Nanobody mutants against a fucolectin-4-like protein

The binder covers a largely nonpolar patch of strands and loops, with some acidic side chains, on a fucolectin-4-like protein from Cyprinoidei. The target sequence may represent a single domain. All structures and binding effects here come from computation, with no measurement behind them.

Target: MLGSCTHTAGDNPWWRLALKEVHKVIRVSITNRGDCCAERIIGAQIRIGNSLANNGNSNELTAIFDFIQSGETKTFDFKPVKGRFVNIFLPGQGKYLTLCEVNVFAVKETPECSCVSN

Starting nanobody: DVQLQASGGGSVQAGGSLRLSCVASQNVDQFPFAGWYRQVPGSQRERVALIVNGVTFYAGSVEGRFTISRDNAKNSIYLQMNNLKPEDSAVYYCRAFYKKLYWGQGTQVTVSS

This is the structural model for those sequences.
């Protein structure tokens, strides 16, 4: 069961999805672990942008987790943010970041070129 | 179990200020999560301000106007609301996590134009 979840432990753990190109990210959904320790995800942040400074954790803060019940999926809808990197970042010492499913909803950024696109 | 008692609501004209208080039956410095939510009739409760593991977070509509804080000596969580607008009118609820989730009862805020 836990084999379908990612687990990162330590100081300031994080998770990242690197998109092939810049997208307009519109929604992220997160499924919390169903076995124990549901509170561990409290305070995790969704950071979206194009920079890898601070492992991508200094990009725009789009959401922060208050609480996700054991085994539940929470959907974060926010004003669209352009980015290549979607990070889930849990700042602090001795933290555990467990993500059993992460779904990122995005649309490709339309090229800004007057010679090609409609 | 934790008990949360919210108070400090009332009526105020636009541009005014109010401070909401949420008194806890436990030491508030041990709460990994505490915050204020609000609800207008016919809508779901929305997050207004949070303190999560020492980090504050505000809804965009209140950023720069509202401040959440803790007072450990009084076991209280406060929401200072400045430059109030009619759209801030709602029932305000405090919420906290300590081993499980708790809600306070609502306190009404009415901002007249």
């Amino acid at each position: 069961m836990l084999g379908s979840c990612t687990h990162t432990a330590g100081d300031n753990p994080w998770w990242r999805l690197a998109l092939k190109e810049v997208h307009k990210v519109i929604r992220v959904s997160i499924t919390n672990r169903g076995d124990c320790c549901a509170e561990r995800i409290i305070g995790a942040q969704i950071r979206i942008g194009n920079s890898l400074a601070n492992n991508g954790n200094s990009n725009e803060l789009t959401a922060i987790f208050d609480f996700i019940q054991s085994g539940e999926t929470k959907t974060f809808d926010f004003k669209p943010v352009k980015g290549r990197f979607v990070n889930i970042f849990l700042p602090g010492q001795g933290k555990y970041l467990t993500l059993c499913e992460v779904n990122v909803f995005a649309v490709k950024e339309t090229p800004e070129c007057s010679c090609v696109s409609n | 179990d934790v008990q949360l008692q919210a108070s400090g609501g009332g009526s105020v004209q636009a541009g005014g200020s109010l401070r909401l208080s949420c008194v806890a039956s436990q030491n508030v410095d041990q709460f990994p999560f505490a915050g204020w939510y609000r609800q207008v009739p016919g809508s779901q409760r929305e997050r207004v301000a949070l303190i999560v593991n020492g980090v504050t977070f505000y809804a965009g509509s209140v950023e720069g106007r509202f401040t959440i804080s803790r007072d450990n000596a009084k076991n209280s969580i406060y929401l200072q609301m400045n430059n109030l607008k009619p759209e801030d009118s709602a029932v305000y609820y405090c919420r906290a996590f300590y081993k499980k989730l708790y809600w306070g009862q609502g306190t009404q805020v009415t901002v007249s134009s």

Residues are numbered sequentially along each chain, without an antibody numbering scheme. In the starting model, binder F57 and V52 in CDR2 flank target I64, while F97 and L101 in CDR3 meet target F67. Target D66 lies against binder F33 in CDR1, with a hydrogen bond from framework Y37 and a salt bridge from framework R47. This design is the first lead, and each mutant is made from and compared with the current lead.

Mutant 1. With L to N at position 50, V to T at 52 and N to Y at 53, the modelled interaction gets much weaker. In the lead, binder V52 rests against target I42, G43 and I64, while L50 and N53 only graze the surface. The mutant cannot be placed reliably. Added polarity beside a nonpolar patch may be the cost, but the three mutations cannot be separated.

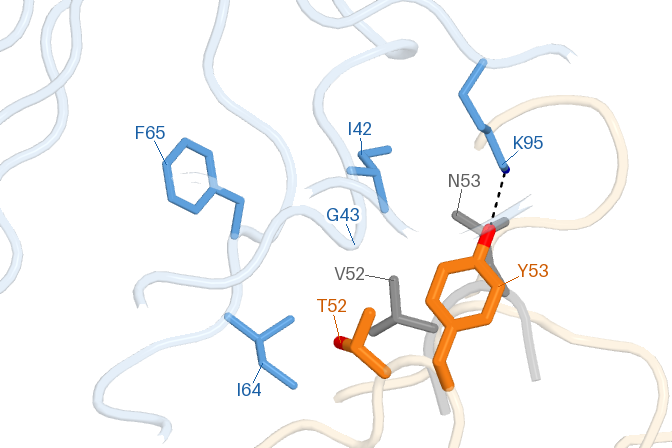
V to T at 52 and N to Y at 53 near target I42, G43, I64 and K95, with old side chains gray, new ones orange and target residues blue. Here and below, any dashes link polar atoms that lie close in one sampled model; the description keeps to bonds found in a majority of the models.

Mutant 2. Combining V to Y at position 52, F to L at 57 and F to R at 97 greatly weakens the modelled interaction. All three original side chains make nonpolar contacts, with binder F97 spanning target E39, I42 and F67. Arginine could in principle pair with that glutamate, yet no dependable binding arrangement emerges.

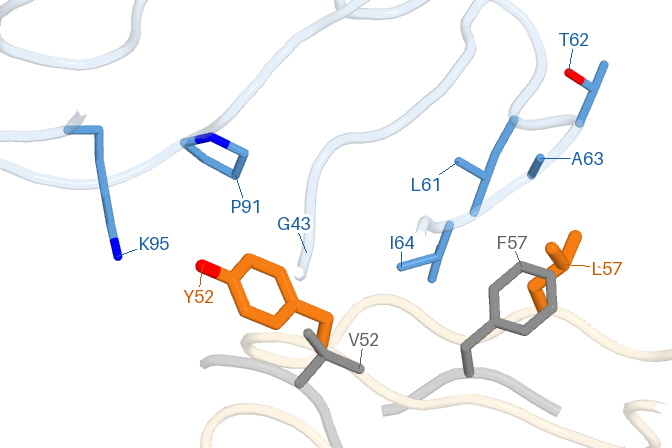
V to Y at 52 and F to L at 57, with target G43 and L61 through I64.

Mutant 3. L to Y at position 50, on its own, makes the modelled interaction much weaker. The leucine only brushes target I64 and D66, and with tyrosine the complex becomes uncertain. Even a lightly contacting position may have little room for a ring.

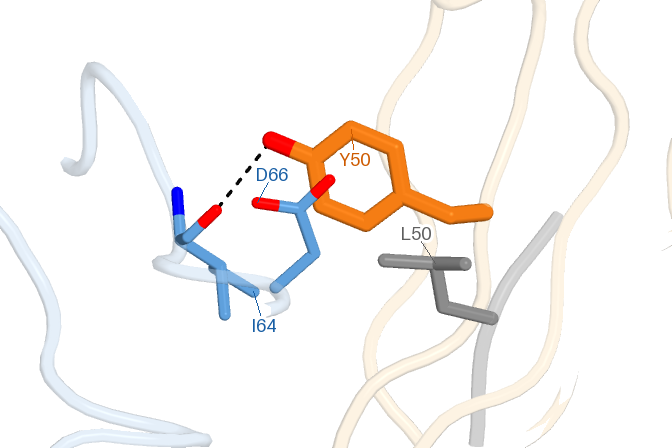
L to Y at 50 beside target I64 and D66.

Mutant 4. After F to W at position 33 and R to K at 95, the modelled interaction is far weaker. Binder F33 lies against target D66 in the lead, with R95 just in reach of it. The mutant has no trustworthy placement, so crowding by tryptophan and loss of arginine's broad charged group both remain possible causes.

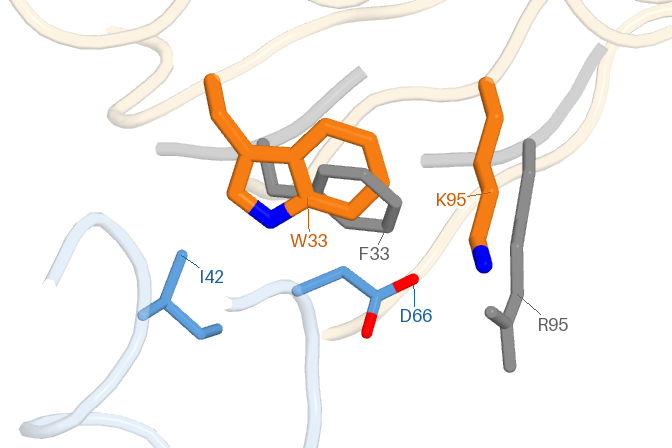
F to W at 33 and R to K at 95, with target I42 and D66.

Mutant 5. F to L at position 33 makes the modelled interaction stronger. Leucine sits against target D66 just as phenylalanine does, so the contacts do not explain the gain. A smaller side chain may simply fit more easily. This mutant becomes the current lead.

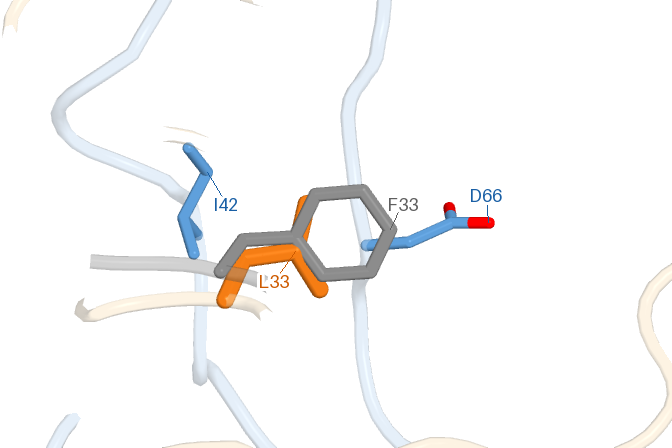
F to L at 33 near target I42 and D66.

Mutant 6. With F to L at position 57, the modelled interaction gets weaker. The lead's ring lies along target L61, T62, A63 and I64, whereas the mutant's position on the target is unresolved. In this background, the ring's broad surface appears useful.

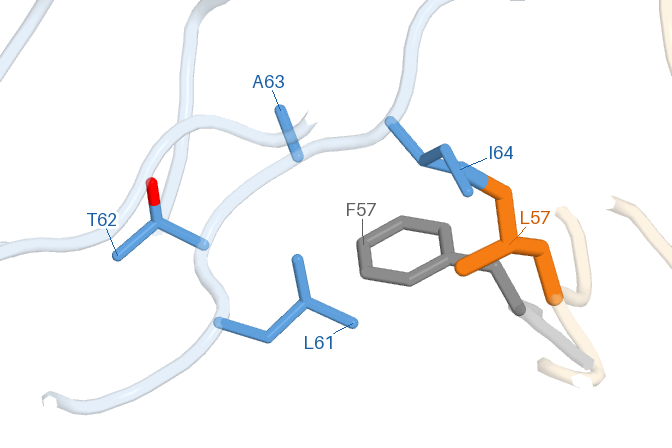
F to L at 57 along target L61 through I64.

Mutant 7. Pairing L to M at position 50 with L to W at 101 leaves the modelled interaction much weaker. In the current lead these leucines contact target D66 and F67, respectively. Both replacements are hydrophobic, but the model finds no convincing complex, which suggests that shape matters too.

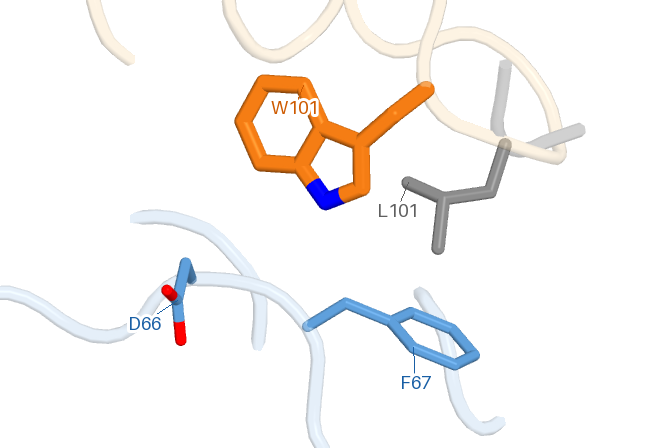
L to W at 101, with target D66 and F67.

Mutant 8. With P to L at position 32 and L to P at 101, the modelled interaction gets stronger. Binder L32 settles against target I42, which the proline only skims, and P101 keeps the contact with target F67. Binder L33 now reaches I42 as well. The salt bridge to target D66 passes from binder R47 to R95, and L50 loses its contact with that aspartate. Better nonpolar cover of I42 is a plausible reason, though neither mutation is tested alone. Both carry forward in the current lead.

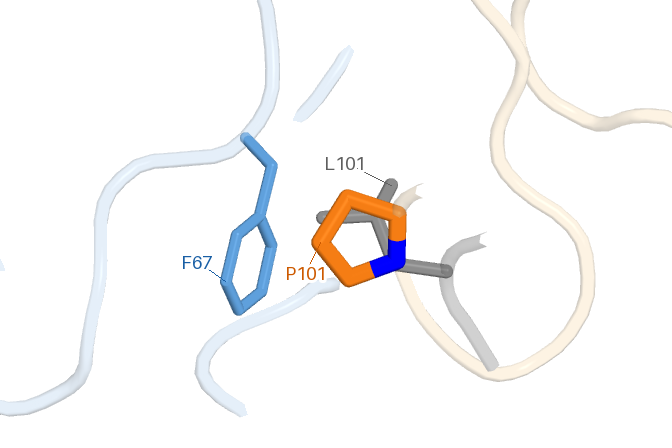
L to P at 101 beside target F67.

Mutant 9. F to V at position 57 plus R to E at 95 sharply weakens the modelled interaction. Of the target stretch from L61 to I64, valine retains only I64. Glutamate replaces the salt bridge to target D66 with a nearby negative charge. Lost packing and repulsion probably both contribute.

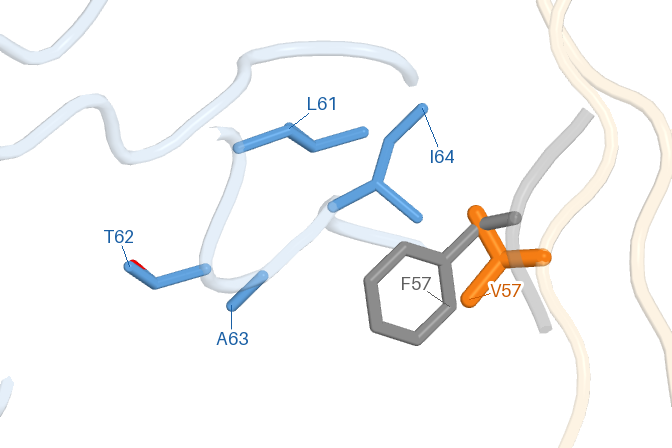
F to V at 57, with target L61 through I64.

Mutant 10. With L to I at position 32 and F to Y at 97, the modelled interaction is about unchanged. Isoleucine still meets target I42, and tyrosine covers target E39, I42 and F67 without a new hydrogen bond. These close substitutes seem tolerated together, and the current lead stays.

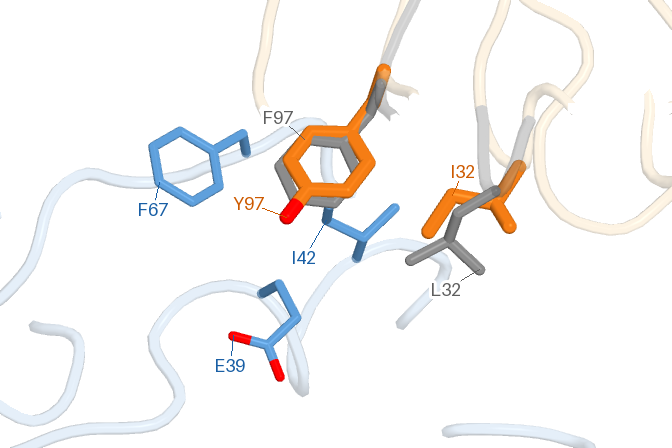
L to I at 32 and F to Y at 97, with target E39, I42 and F67.

Mutant 11. Taking V to L at position 52, N to Q at 53 and P to V at 101 makes the modelled interaction far weaker. In the lead, binder V52 touches target I42, G43 and I64, N53 is peripheral, and P101 rests on target F67. The mutant has no reliable binding geometry. The longer CDR2 side chains may crowd the surface, or removing proline may alter CDR3.

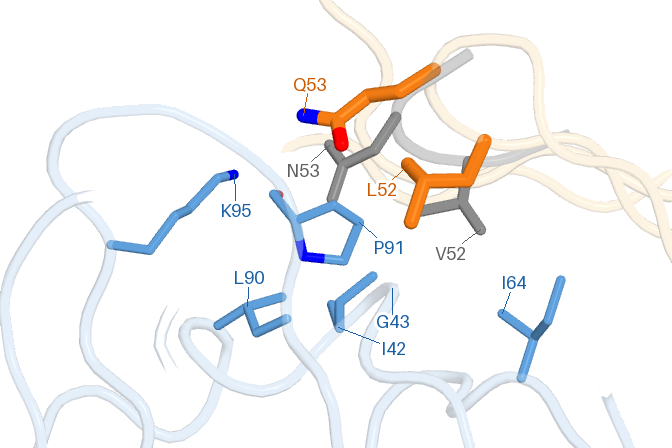
V to L at 52 and N to Q at 53, near target I42, G43, I64 and K95.

Mutant 12. With Q to S at position 30, G to S at 54 and F to L at 57, the modelled interaction gets much stronger. Positions 30 and 54 make no consistent contact before or after. Binder L57 keeps target L61, A63 and I64 but gives up T62. Binder V52 leaves I42 and I64, and binder R47 loses its hydrogen bond to the I64 backbone. These contacts do not account for the gain. Since the same leucine is unfavorable in mutant 6, its effect may depend on loop shape, set by the serines or by the mutations from mutant 8. All three mutations enter the current lead.

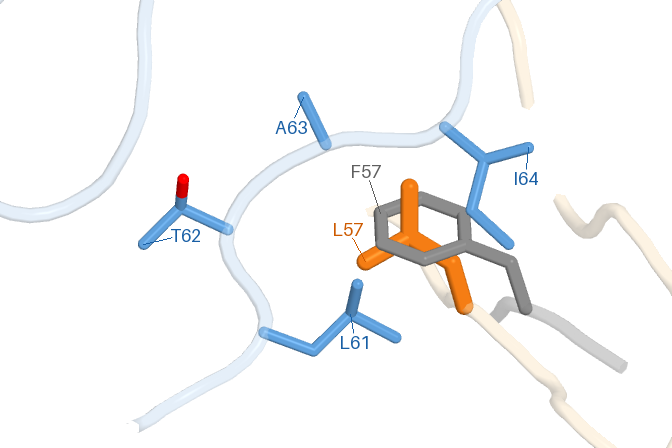
F to L at 57, shown with target L61 through I64.

Mutant 13. T to F at position 56 makes the modelled interaction much weaker. Threonine lightly touches target L61 and I64, while the ring finds no lasting partner. Binder L57 loses target L61 and A63, and L50 loses I64. New contacts from binder L32, R47 and V52 evidently do not compensate. The ring may be shifting how CDR2 sits.

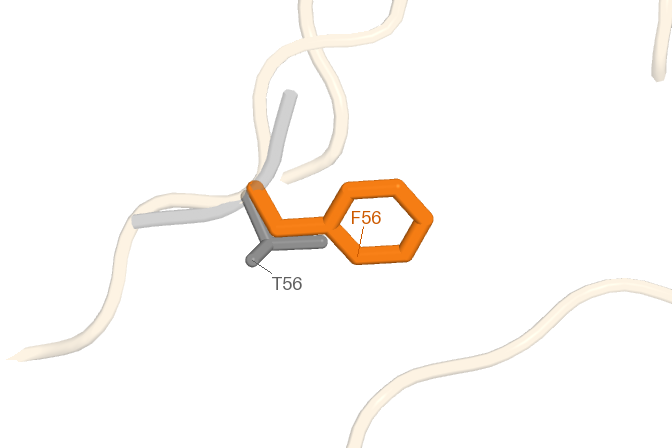
T to F at 56, with the old binder laid onto the new pose and no target residue close enough to draw.

Mutant 14. For L to I at position 50 with V to T at 55, the modelled interaction gets weaker. Isoleucine keeps target I64, and threonine stays marginal near target Q45, L61 and I64, no longer grazing target R47. Binder R47 regains its hydrogen bond to the I64 backbone. The contacts offer no clear cause.

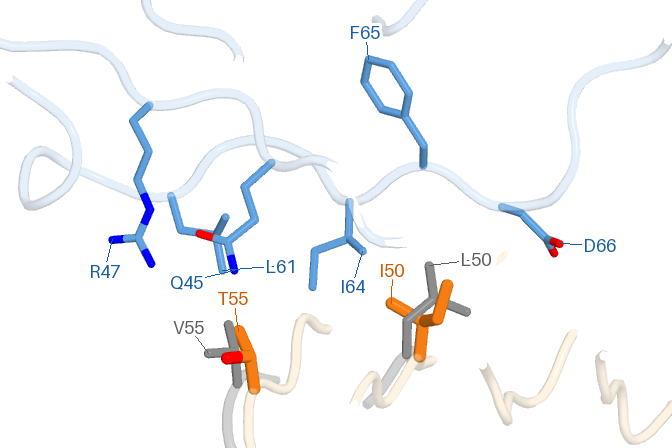
L to I at 50 and V to T at 55, with target Q45, R47, L61 and I64.

Mutant 15. L to F at position 32, L to I at 33 and V to G at 55 together greatly weaken the modelled interaction. Both of the lead's leucines meet target I42, while V55 sits at the edge of the site. The mutant's placement is uncertain. Reshaping the pair over I42 could be responsible, as could a looser CDR2.

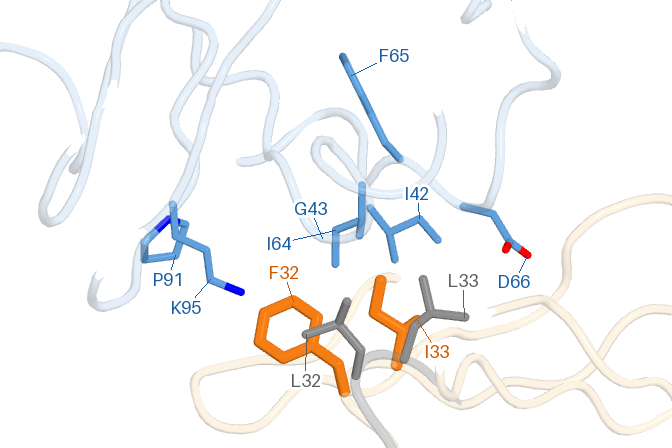
L to F at 32 and L to I at 33, laid onto the earlier design's pose near target I42 and D66.

Mutant 16. With L to M at position 33, L to H at 57 and F to Y at 97, the modelled interaction is weaker. Methionine additionally reaches target F67, and tyrosine keeps the same partners. Histidine hydrogen-bonds to the backbone of target T62 but leaves L61. Binder R47 gains contacts with target I64 and D66, while R95 loses its salt bridge. That loss and the uncovered L61 may outweigh the additions.

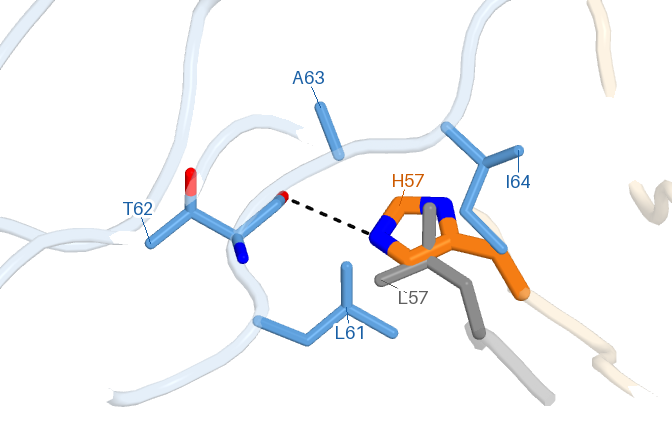
L to H at 57 along target L61 through I64.

Mutant 17. The combination of L to F at position 33, V to L at 55 and F to Y at 97 weakens the modelled interaction. Binder F33 adds target F67, L55 presses against target Q45, L61 and I64, and Y97 keeps its partners. Binder R47 gains a salt bridge to target D66 and a hydrogen bond to the I64 backbone. The richer contacts leave the decline unexplained, although it agrees with the preference for leucine at 33 in mutant 5.

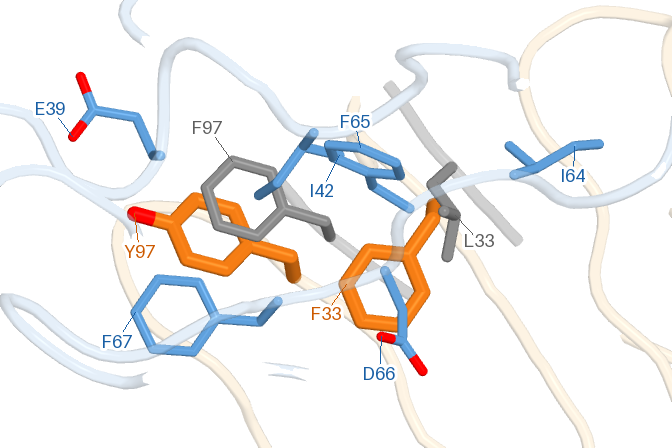
L to F at 33 and F to Y at 97, with target E39, I42, D66 and F67.

Mutant 18. With L to T at position 33, T to S at 56 and L to G at 57, the modelled interaction gets far weaker. Binder T33 hydrogen-bonds to target D66 but loses I42. S56 remains marginal, and G57 gives up target L61 and A63 and only skims I64. Added contacts from binder R47, L50 and V52 apparently cannot replace the nonpolar surface removed.

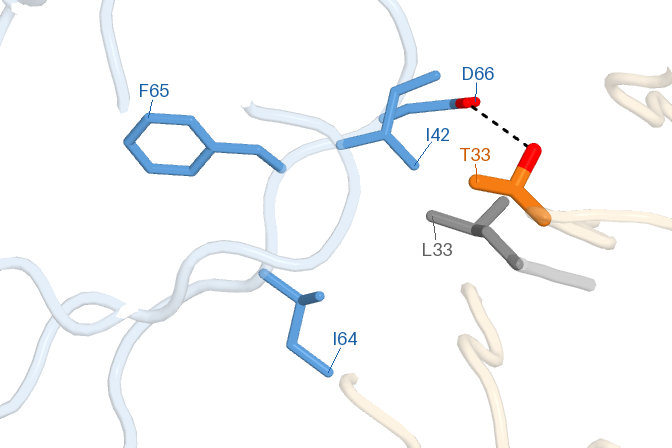
L to T at 33, with target I42 and D66.

Mutant 12 is the best design overall, with a confidently placed interface and a much stronger modelled interaction than the start. It carries S30, L32, L33, S54, L57 and P101.

Final nanobody: DVQLQASGGGSVQAGGSLRLSCVASQNVDSFLLAGWYRQVPGSQRERVALIVNSVTLYAGSVEGRFTISRDNAKNSIYLQMNNLKPEDSAVYYCRAFYKKPYWGQGTQVTVSS

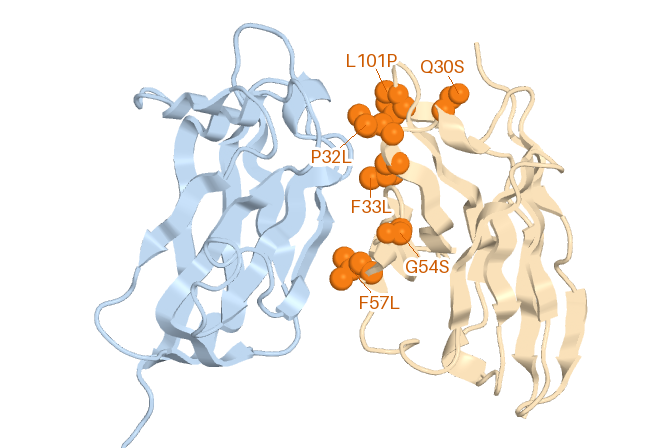
The final complex, with the target pale blue, the binder pale orange and side chains that differ from the start as orange spheres.

The predictions favor a binder that covers the nonpolar patch with well-fitting hydrophobic side chains and gives target D66 polar partners. Target I42 is met by leucines at binder 32 and 33, with leucine preferred to phenylalanine at 33. An aromatic ring at 97 spans target E39, I42 and F67, and P101 adds cover of F67. Isoleucine at 32 with tyrosine at 97 does about as well. Target D66 takes a hydrogen bond from binder Y37 and a salt bridge from R95.

In CDR2, the predictions favor keeping L50 against target I64 and V52 by target G43. Position 57 wants enough hydrophobic bulk to reach target L61, A63 and I64, which leucine supplies in the final background with S30 and S54. They argue against tyrosine at 50 and phenylalanine at 56 and, less directly because other mutations accompany them, against a negative charge at 95 or a very small residue at 57. Extra contacts or hydrogen bonds alone do not guarantee a stronger modelled interaction.